User: Here is the target, a Zn-dependent protease from Bacteroidales: MCRKMNNRIFESILLCALFLLMGSCKKSTPVSTTTEQKSAVPVVCVYTLGAVNENLQRAMMDSLRVHYPKCRMVGNIHLPDSALTTERNDHKRYRADVLNKVLCHYKSDSTIVVGLTQADIGLDNFRGRAHSGIMGLASGIGTGVAVFSSYRPHGNGQLFSVMLHELGHAQGLRHCPDIKCMMQNAKGGNPFRKTNVFCDKCKKYMESKHWKL

And here is the starting 64-residue minibinder: MYKLLNIQYEEWYIYDEETKSLYEVDEEDALAFKSAEELRAFLDENVPESQLDSLFNTEIVKVD

Structure prediction before any mutation:
């Protein structure tokens, strides 16, 4: 259960639905939000899933540290067999939603958790086919958990843009209608070749979440 | 009525005939049909395959 529940104040009433065992971070928490919690700035905790090249890890952490200094490469998690699917031509792909469920076990109220893999990741699409390949997925809006993959992006700059896009979702941003914004819906394409910035509204939101953009 | 919903992000969709594309909107503005079958047929006929393939965790749901 990916619960944000070890929340404290204001966490209160969740009628035992802690989270249980359930599949999503419905955080949890509490009810409402915003409030206050004099909050500490959360730590962005990066995990690798499966084998990931050390130079790639370092490149992602170097870029992340410039924009969000309170971050850490924490460790490696095995890619679970339960996430594995086999596509046409024996191409292997891991279910991003299952990877996010694993990552949710590492989330706490003081952290944001993001997984980096080199494996291809995917999810079922509306047409009911086995997995479509995707570049990343947040476990939900504002849940503080996401996964992204270097399999499809071209180069470290695009990969970092994917990480930022998913962290934007994980910290509360939905898709943005501005086609020049990093939070636009890709609609099956790869907008990160042309767009690598947040629009002013999304940028101000991320800065309120302690990002230096 | 039946509408298209991305359950992951709670995003609803409207269809724009000029661009032949779906766009995210609030529920009250979303494309609606009286049956799920009519909505699915509309999507299959009018929305490009590449966009339909990009709709993950998206379902046709009944709303009141």
């Amino acid at each position: 259960m990916c619960r944000k529940m070890n929340n404290r104040i204001f966490e209160s009433i969740l009628l035992c639905a802690l989270f249980l065992l359930m599949g999503s971070c419905k955080k949890s928490t509490p009810v409402s939000t915003t409030t206050e919690q004099k909050s500490a700035v959360p730590v962005v905790c990066v995990y690798t899933l499966g084998a990931v090249n050390e130079n790639l890890q370092r490149a992602m952490m170097d870029s992340l540290r410039v924009h969000y200094p309170k971050c850490r490469m924490v460790g490696n998690i095995h890619l679970p067999d339960s996430a594995l699917t086999t596509e046409r031509n024996d191409h292997k792909r891991y279910r991003a939603d299952v990877l996010n469920k694993v990552l949710c076990h590492y989330k706490s109220d003081s952290t944001i958790v993001v997984g980096l893999t080199q494996a291809d990741i995917g999810l079922d699409n509306f047409r009911g086919r086995a997995h479509s390949g995707i570049m990343g997925l947040a476990s939900g809006i504002g849940t503080g958990v996401a996964v992204f993959s270097s399999y499809r992006p071209h180069g470290n700059g695009q990969l970092f843009s994917v990480m930022l896009h998913e962290l934007g979702h994980a910290q509360g941003l939905r898709h943005c209608p501005d086609i020049k914004c990093m939070m636009q819906n890709a609609k099956g394409g790869n907008p990160f070749r042309k767009t690598n910035v947040f629009c002013d509204k999304c940028k101000k939101y991320m800065e309120s979440k302690h990002w230096k953009l | 009525m039946y509408k298209l919903l991305n359950i992951q992000y709670e995003e609803w969709y409207i269809y724009d005939e000029e661009t032949k594309s779906l766009y995210e909107v609030d529920e009250e503005d979303a494309l609606a049909f009286k049956s799920a079958e009519e909505l699915r047929a509309f999507l299959d006929e009018n929305v490009p395959e590449s966009q339909l393939d990009s709709l993950f965790n998206t379902e046709i749901v009944k709303v009141d």

Where do they meet?

Reply: Mostly along target loops. Binder L4, L43, L52, L55 and I60 gather around target F126, while binder Y9 lies against H169 and H175 of the target's zinc-binding motif. Every structure and binding effect here is computed, not measured. Residues numbered above 64 are the target's; lower ones are the binder's unless stated.

User: What does E10L/F56L do?

Reply: Predicted binding is reduced. E10 only grazes R174, while F56 rests on L123. Leucine may cover that patch less well, but the mutant has no reliable pose to confirm it.

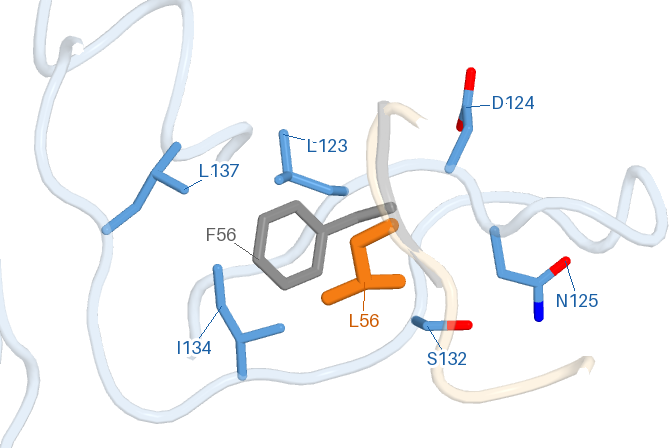
F56L near target L123 and I134, with the old side chain gray, the new one orange and target residues blue. These views use one predicted model apiece and draw its polar contacts as dashes; a bond that most other predictions lack is treated as absent in the text.

User: And L4V/E11D/Y23F?

Reply: Predicted affinity is lower than the start's. L4 touches F126, E11 hydrogen-bonds to H175, and Y23 skims K187. The shorter valine and aspartate might not reach their partners, though their placement is uncertain.

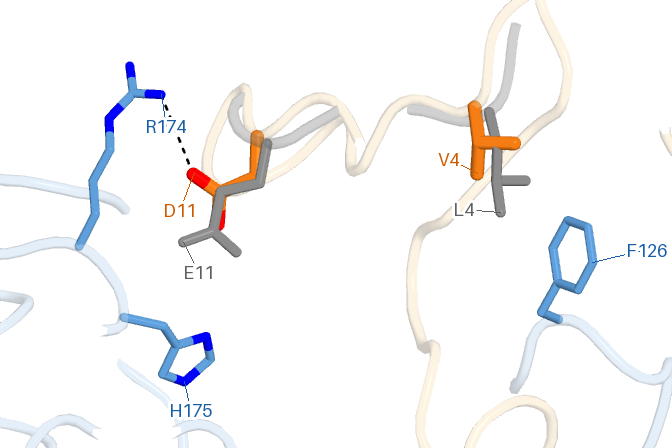
E11D and L4V with target F126, R174 and H175.

User: How about Y9L/F56T?

Reply: This is expected to be a weaker binder. Y9 nestles among G140, I141 and both histidines and hydrogen-bonds to the A138 backbone. Leucine lacks its ring and hydroxyl, and threonine offers L123 less surface. With no dependable pose, either could be responsible.

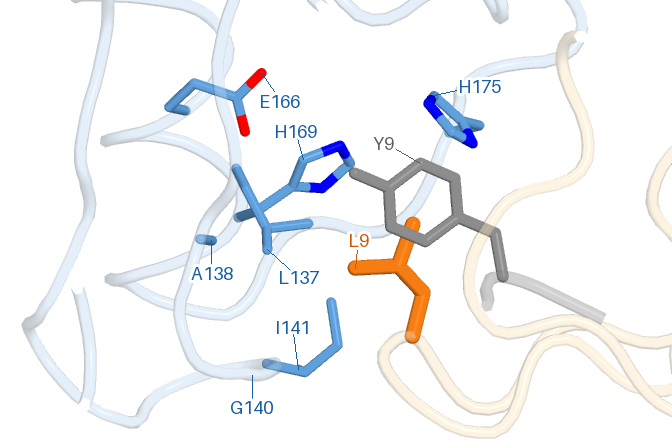
Y9L among target A138, I141, H169 and H175.

User: What about E11Y/Q51Y/F56V/I60F?

Reply: Predicted affinity falls sharply. The original residues meet H175, K187, L123 and F126, respectively. Three new rings may crowd the interface, but the modelled complex is too uncertain to tell.

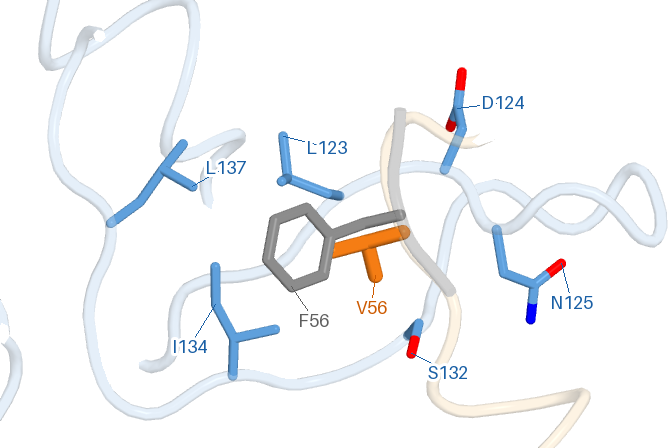
F56V beside target L123 and I134.

User: And L22Y/L52W/D53A/F56N?

Reply: Predicted binding is greatly reduced, and no clear pose emerges. Alanine cannot keep D53's salt bridge to R127, tryptophan may overfill L52's place beside F126, and asparagine is a polar partner for greasy L123. L22 bonds to K187 through its backbone, which tyrosine could in principle preserve.

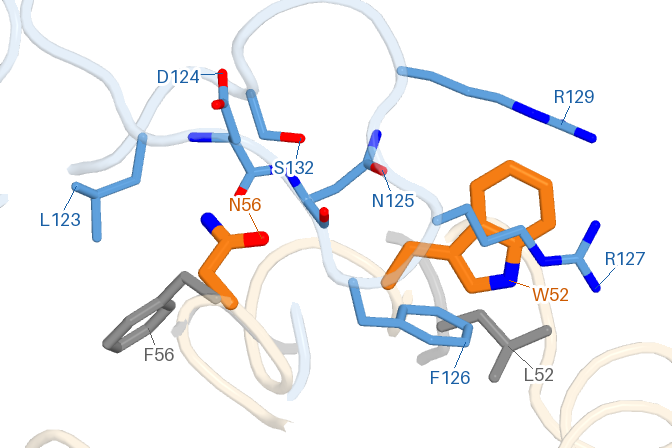
F56N and L52W near target L123, F126 and R127.

User: What happens with Y9S/E10W/E11T/N57W?

Reply: Predicted affinity is far lower, so the start remains the incumbent. E10 and N57 hardly touch the target, whereas Y9 and E11 both engage H175. Shrinking that pair plausibly hurts, although the new contacts cannot be assigned.

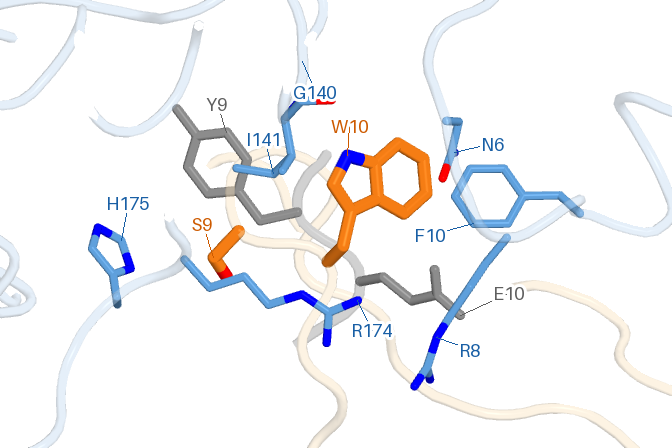
Y9S and E10W with target I141, R174 and H175.

User: And Q8I/Y23W?

Reply: Predicted affinity rises greatly, making this the incumbent. Where Y23 only skims K187, tryptophan lies against P177, I179 and K187, its broad ring suiting their nonpolar surfaces. I8 gives up Q8's hydrogen bonds to the A138 and S139 backbones and makes only glancing contact. Elsewhere, S21 meets K187 and F56 reaches D124. Tryptophan looks the likelier contributor, but neither mutation is tested alone.

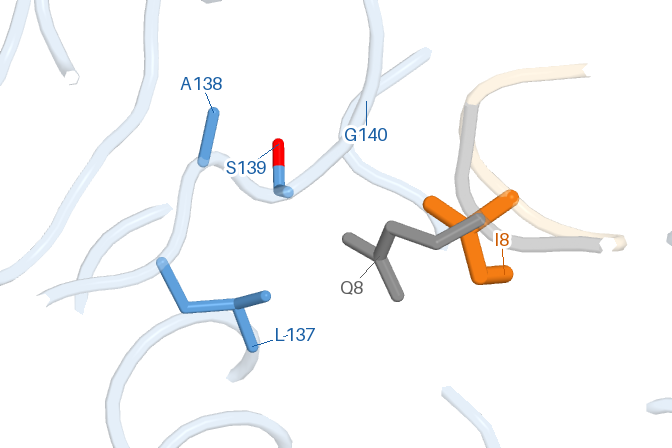
Q8I beside target L137, A138, S139 and G140.

User: On that background, what does Y9S/L43Y/D53L do?

Reply: A much weaker binder is expected, with no trustworthy pose. Serine probably cannot fill Y9's niche, leucine lacks D53's charge for R127, and tyrosine may be too bulky where L43 meets F126.

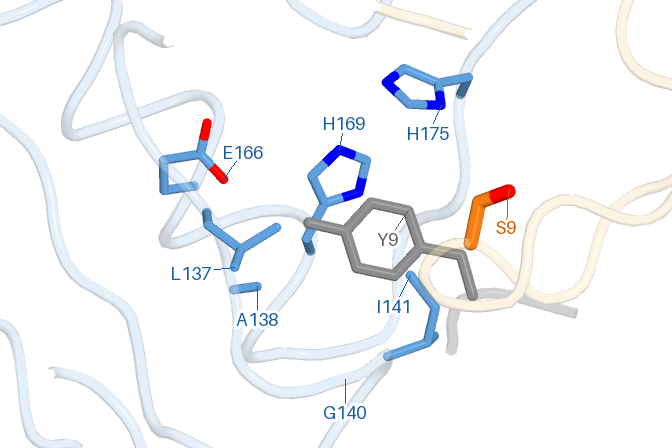
Y9S laid onto the incumbent's pose, near target A138, H169 and H175.

User: How does E18K/D44E/F56V fare?

Reply: Predicted binding is improved, and all three mutations carry forward. D44 has no stable contact, but the longer glutamate forms a salt bridge with R127. V56 keeps hydrophobic L123 and I134 while shedding F56's contacts with polar D124, N125 and S132. Position 18 stays off the interface. F56V also occurs in an earlier losing mutant, so a group's outcome is no verdict on each member.

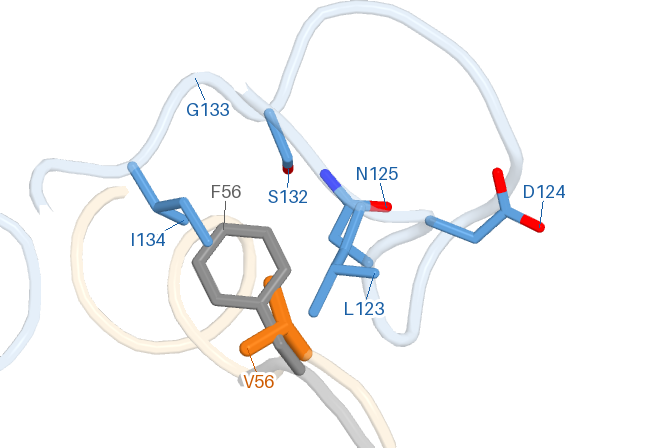
F56V with target L123, D124, N125, S132 and I134.

User: And Y9T/S50T/V56E/N57L?

Reply: Predicted affinity falls steeply. S50 and N57 are peripheral, so suspicion rests on losing Y9's ring and putting a charge against L123 and I134. That is an inference, since the mutant cannot be placed reliably.

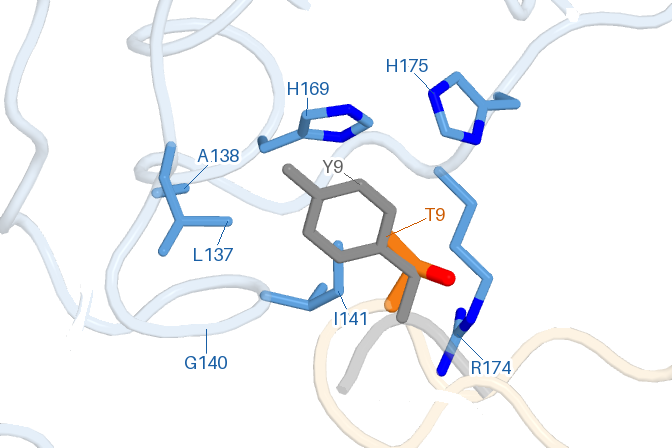
Y9T among target A138, I141, H169 and H175.

User: What about I8A/D53V/L55Y/N57G?

Reply: Predicted binding is much reduced. L55 touches F126 and pairs with it backbone to backbone; tyrosine loses both interactions and merely brushes N125. V53 keeps a backbone bond to S132 but drops N125 and R127. Position 8 stays marginal, and G57's new backbone bond to D124 apparently cannot compensate.

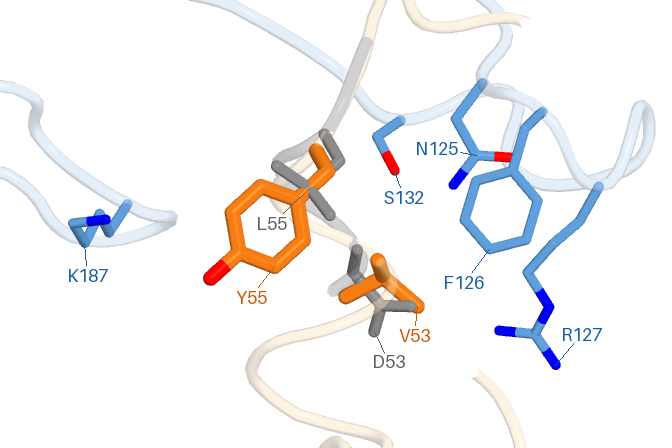
D53V and L55Y near target N125, F126 and R127.

User: And I7V/L43I/E45K/D53N?

Reply: Predicted affinity is higher, and this becomes the incumbent. N53 gives up the R127 salt bridge but hydrogen-bonds to N125 and S132, so a charge here seems dispensable. I43 still touches F126, and positions 7 and 45 make no lasting contact. Elsewhere, E10 trades a backbone bond to R174 for a salt bridge. No single mutation can take the credit.

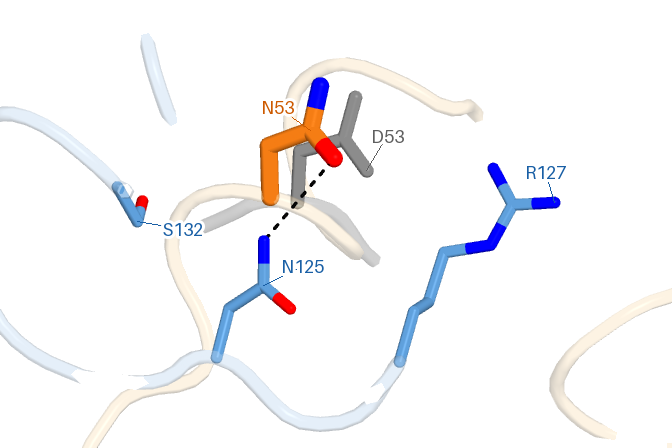
D53N with target N125, R127 and S132.

User: What does V56F/T58V do?

Reply: It is expected to be a weaker binder. Phenylalanine adds N125 and I134 to the incumbent's L123 contact, and V58 settles against F126, which T58 only grazes. These added contacts do not explain the decline.

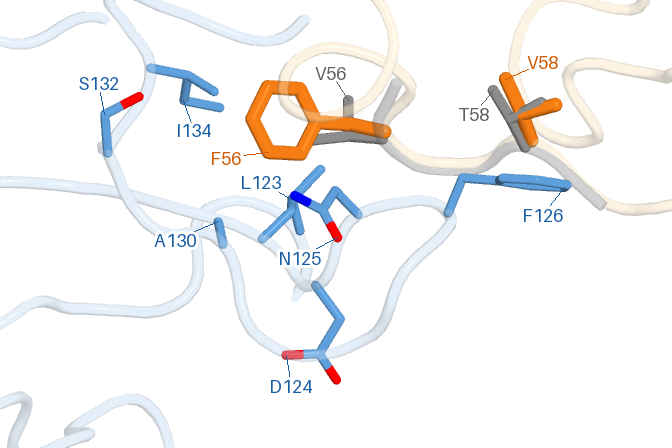
V56F and T58V near target L123, N125, F126 and I134.

User: How about I8Y/I43M/N53Y/V63Y?

Reply: Predicted affinity is much lower than the incumbent's. Y8 rests on D97 and S139, where I8 has little contact; M43 retains F126, and position 63 remains uninvolved. Y53 loses the hydrogen bond to N125, which may account for part of the drop.

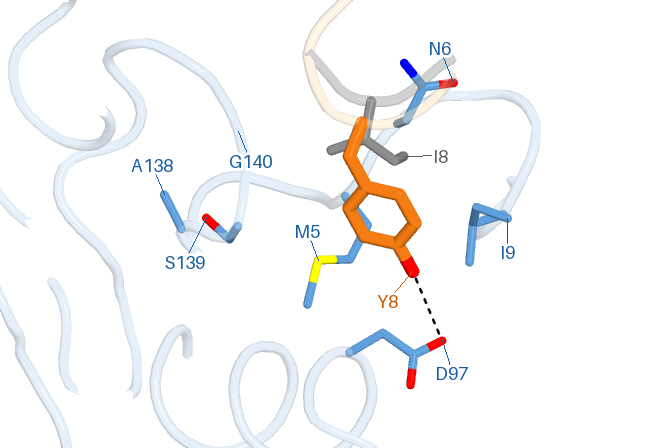
I8Y beside target D97 and S139.

User: And I8W/Q51E/T58M?

Reply: Predicted binding is strongly reduced. W8 reaches the target's M1 and L137, E51 stays against K187, and M58 gains contact with F126. Meanwhile, Y9 loses its packing against A138 and G140, suggesting that a bulky neighbour disturbs it.

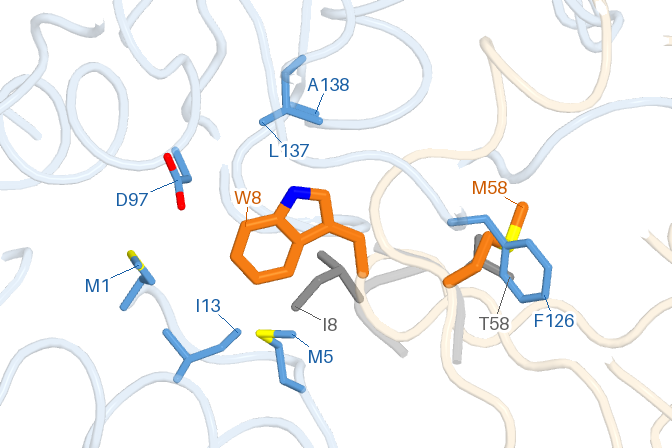
I8W and T58M with target M1, F126 and L137.

User: Which design is best overall?

Reply: The incumbent carrying I7V/Q8I/E18K/Y23W/L43I/D44E/E45K/D53N/F56V, with a confidently modelled interface and far higher predicted affinity than the start: MYKLLNVIYEEWYIYDEKTKSLWEVDEEDALAFKSAEELRAFIEKNVPESQLNSLVNTEIVKVD

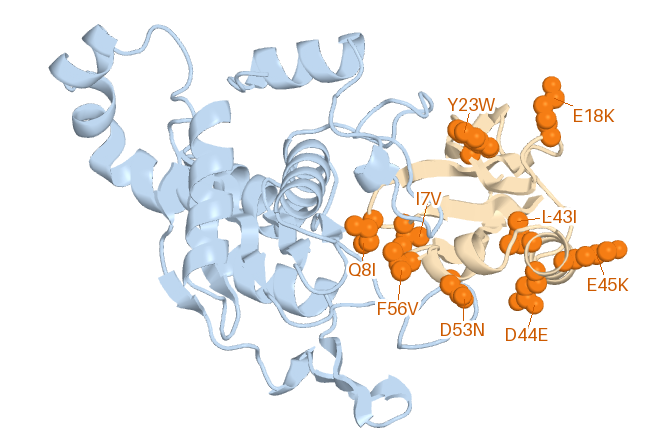
The whole final complex, with the target pale blue, the binder pale orange and side chains that differ from the start as orange spheres.

User: So what does this target want from a binder?

Reply: The predictions favor tyrosine at 9 against H169 and H175, glutamates at 10 and 11 for R174 and H175, and tryptophan at 23 over P177, I179 and K187. Around F126 they favor aliphatic side chains at 4, 43, 55 and 60, with L55's backbone bond intact. Valine at 56 suits L123, and asparagine or aspartate at 53 keeps a bond to N125. E49 pairs with R127, whereas E44's salt bridge is not among the final contacts.

They disfavor mutants that replace Y9 or E11, put large aromatics at 8, or place hydrophobic residues at 53 or polar ones at 56. These lessons all come from combined mutations, and extra contact alone does not ensure higher predicted affinity.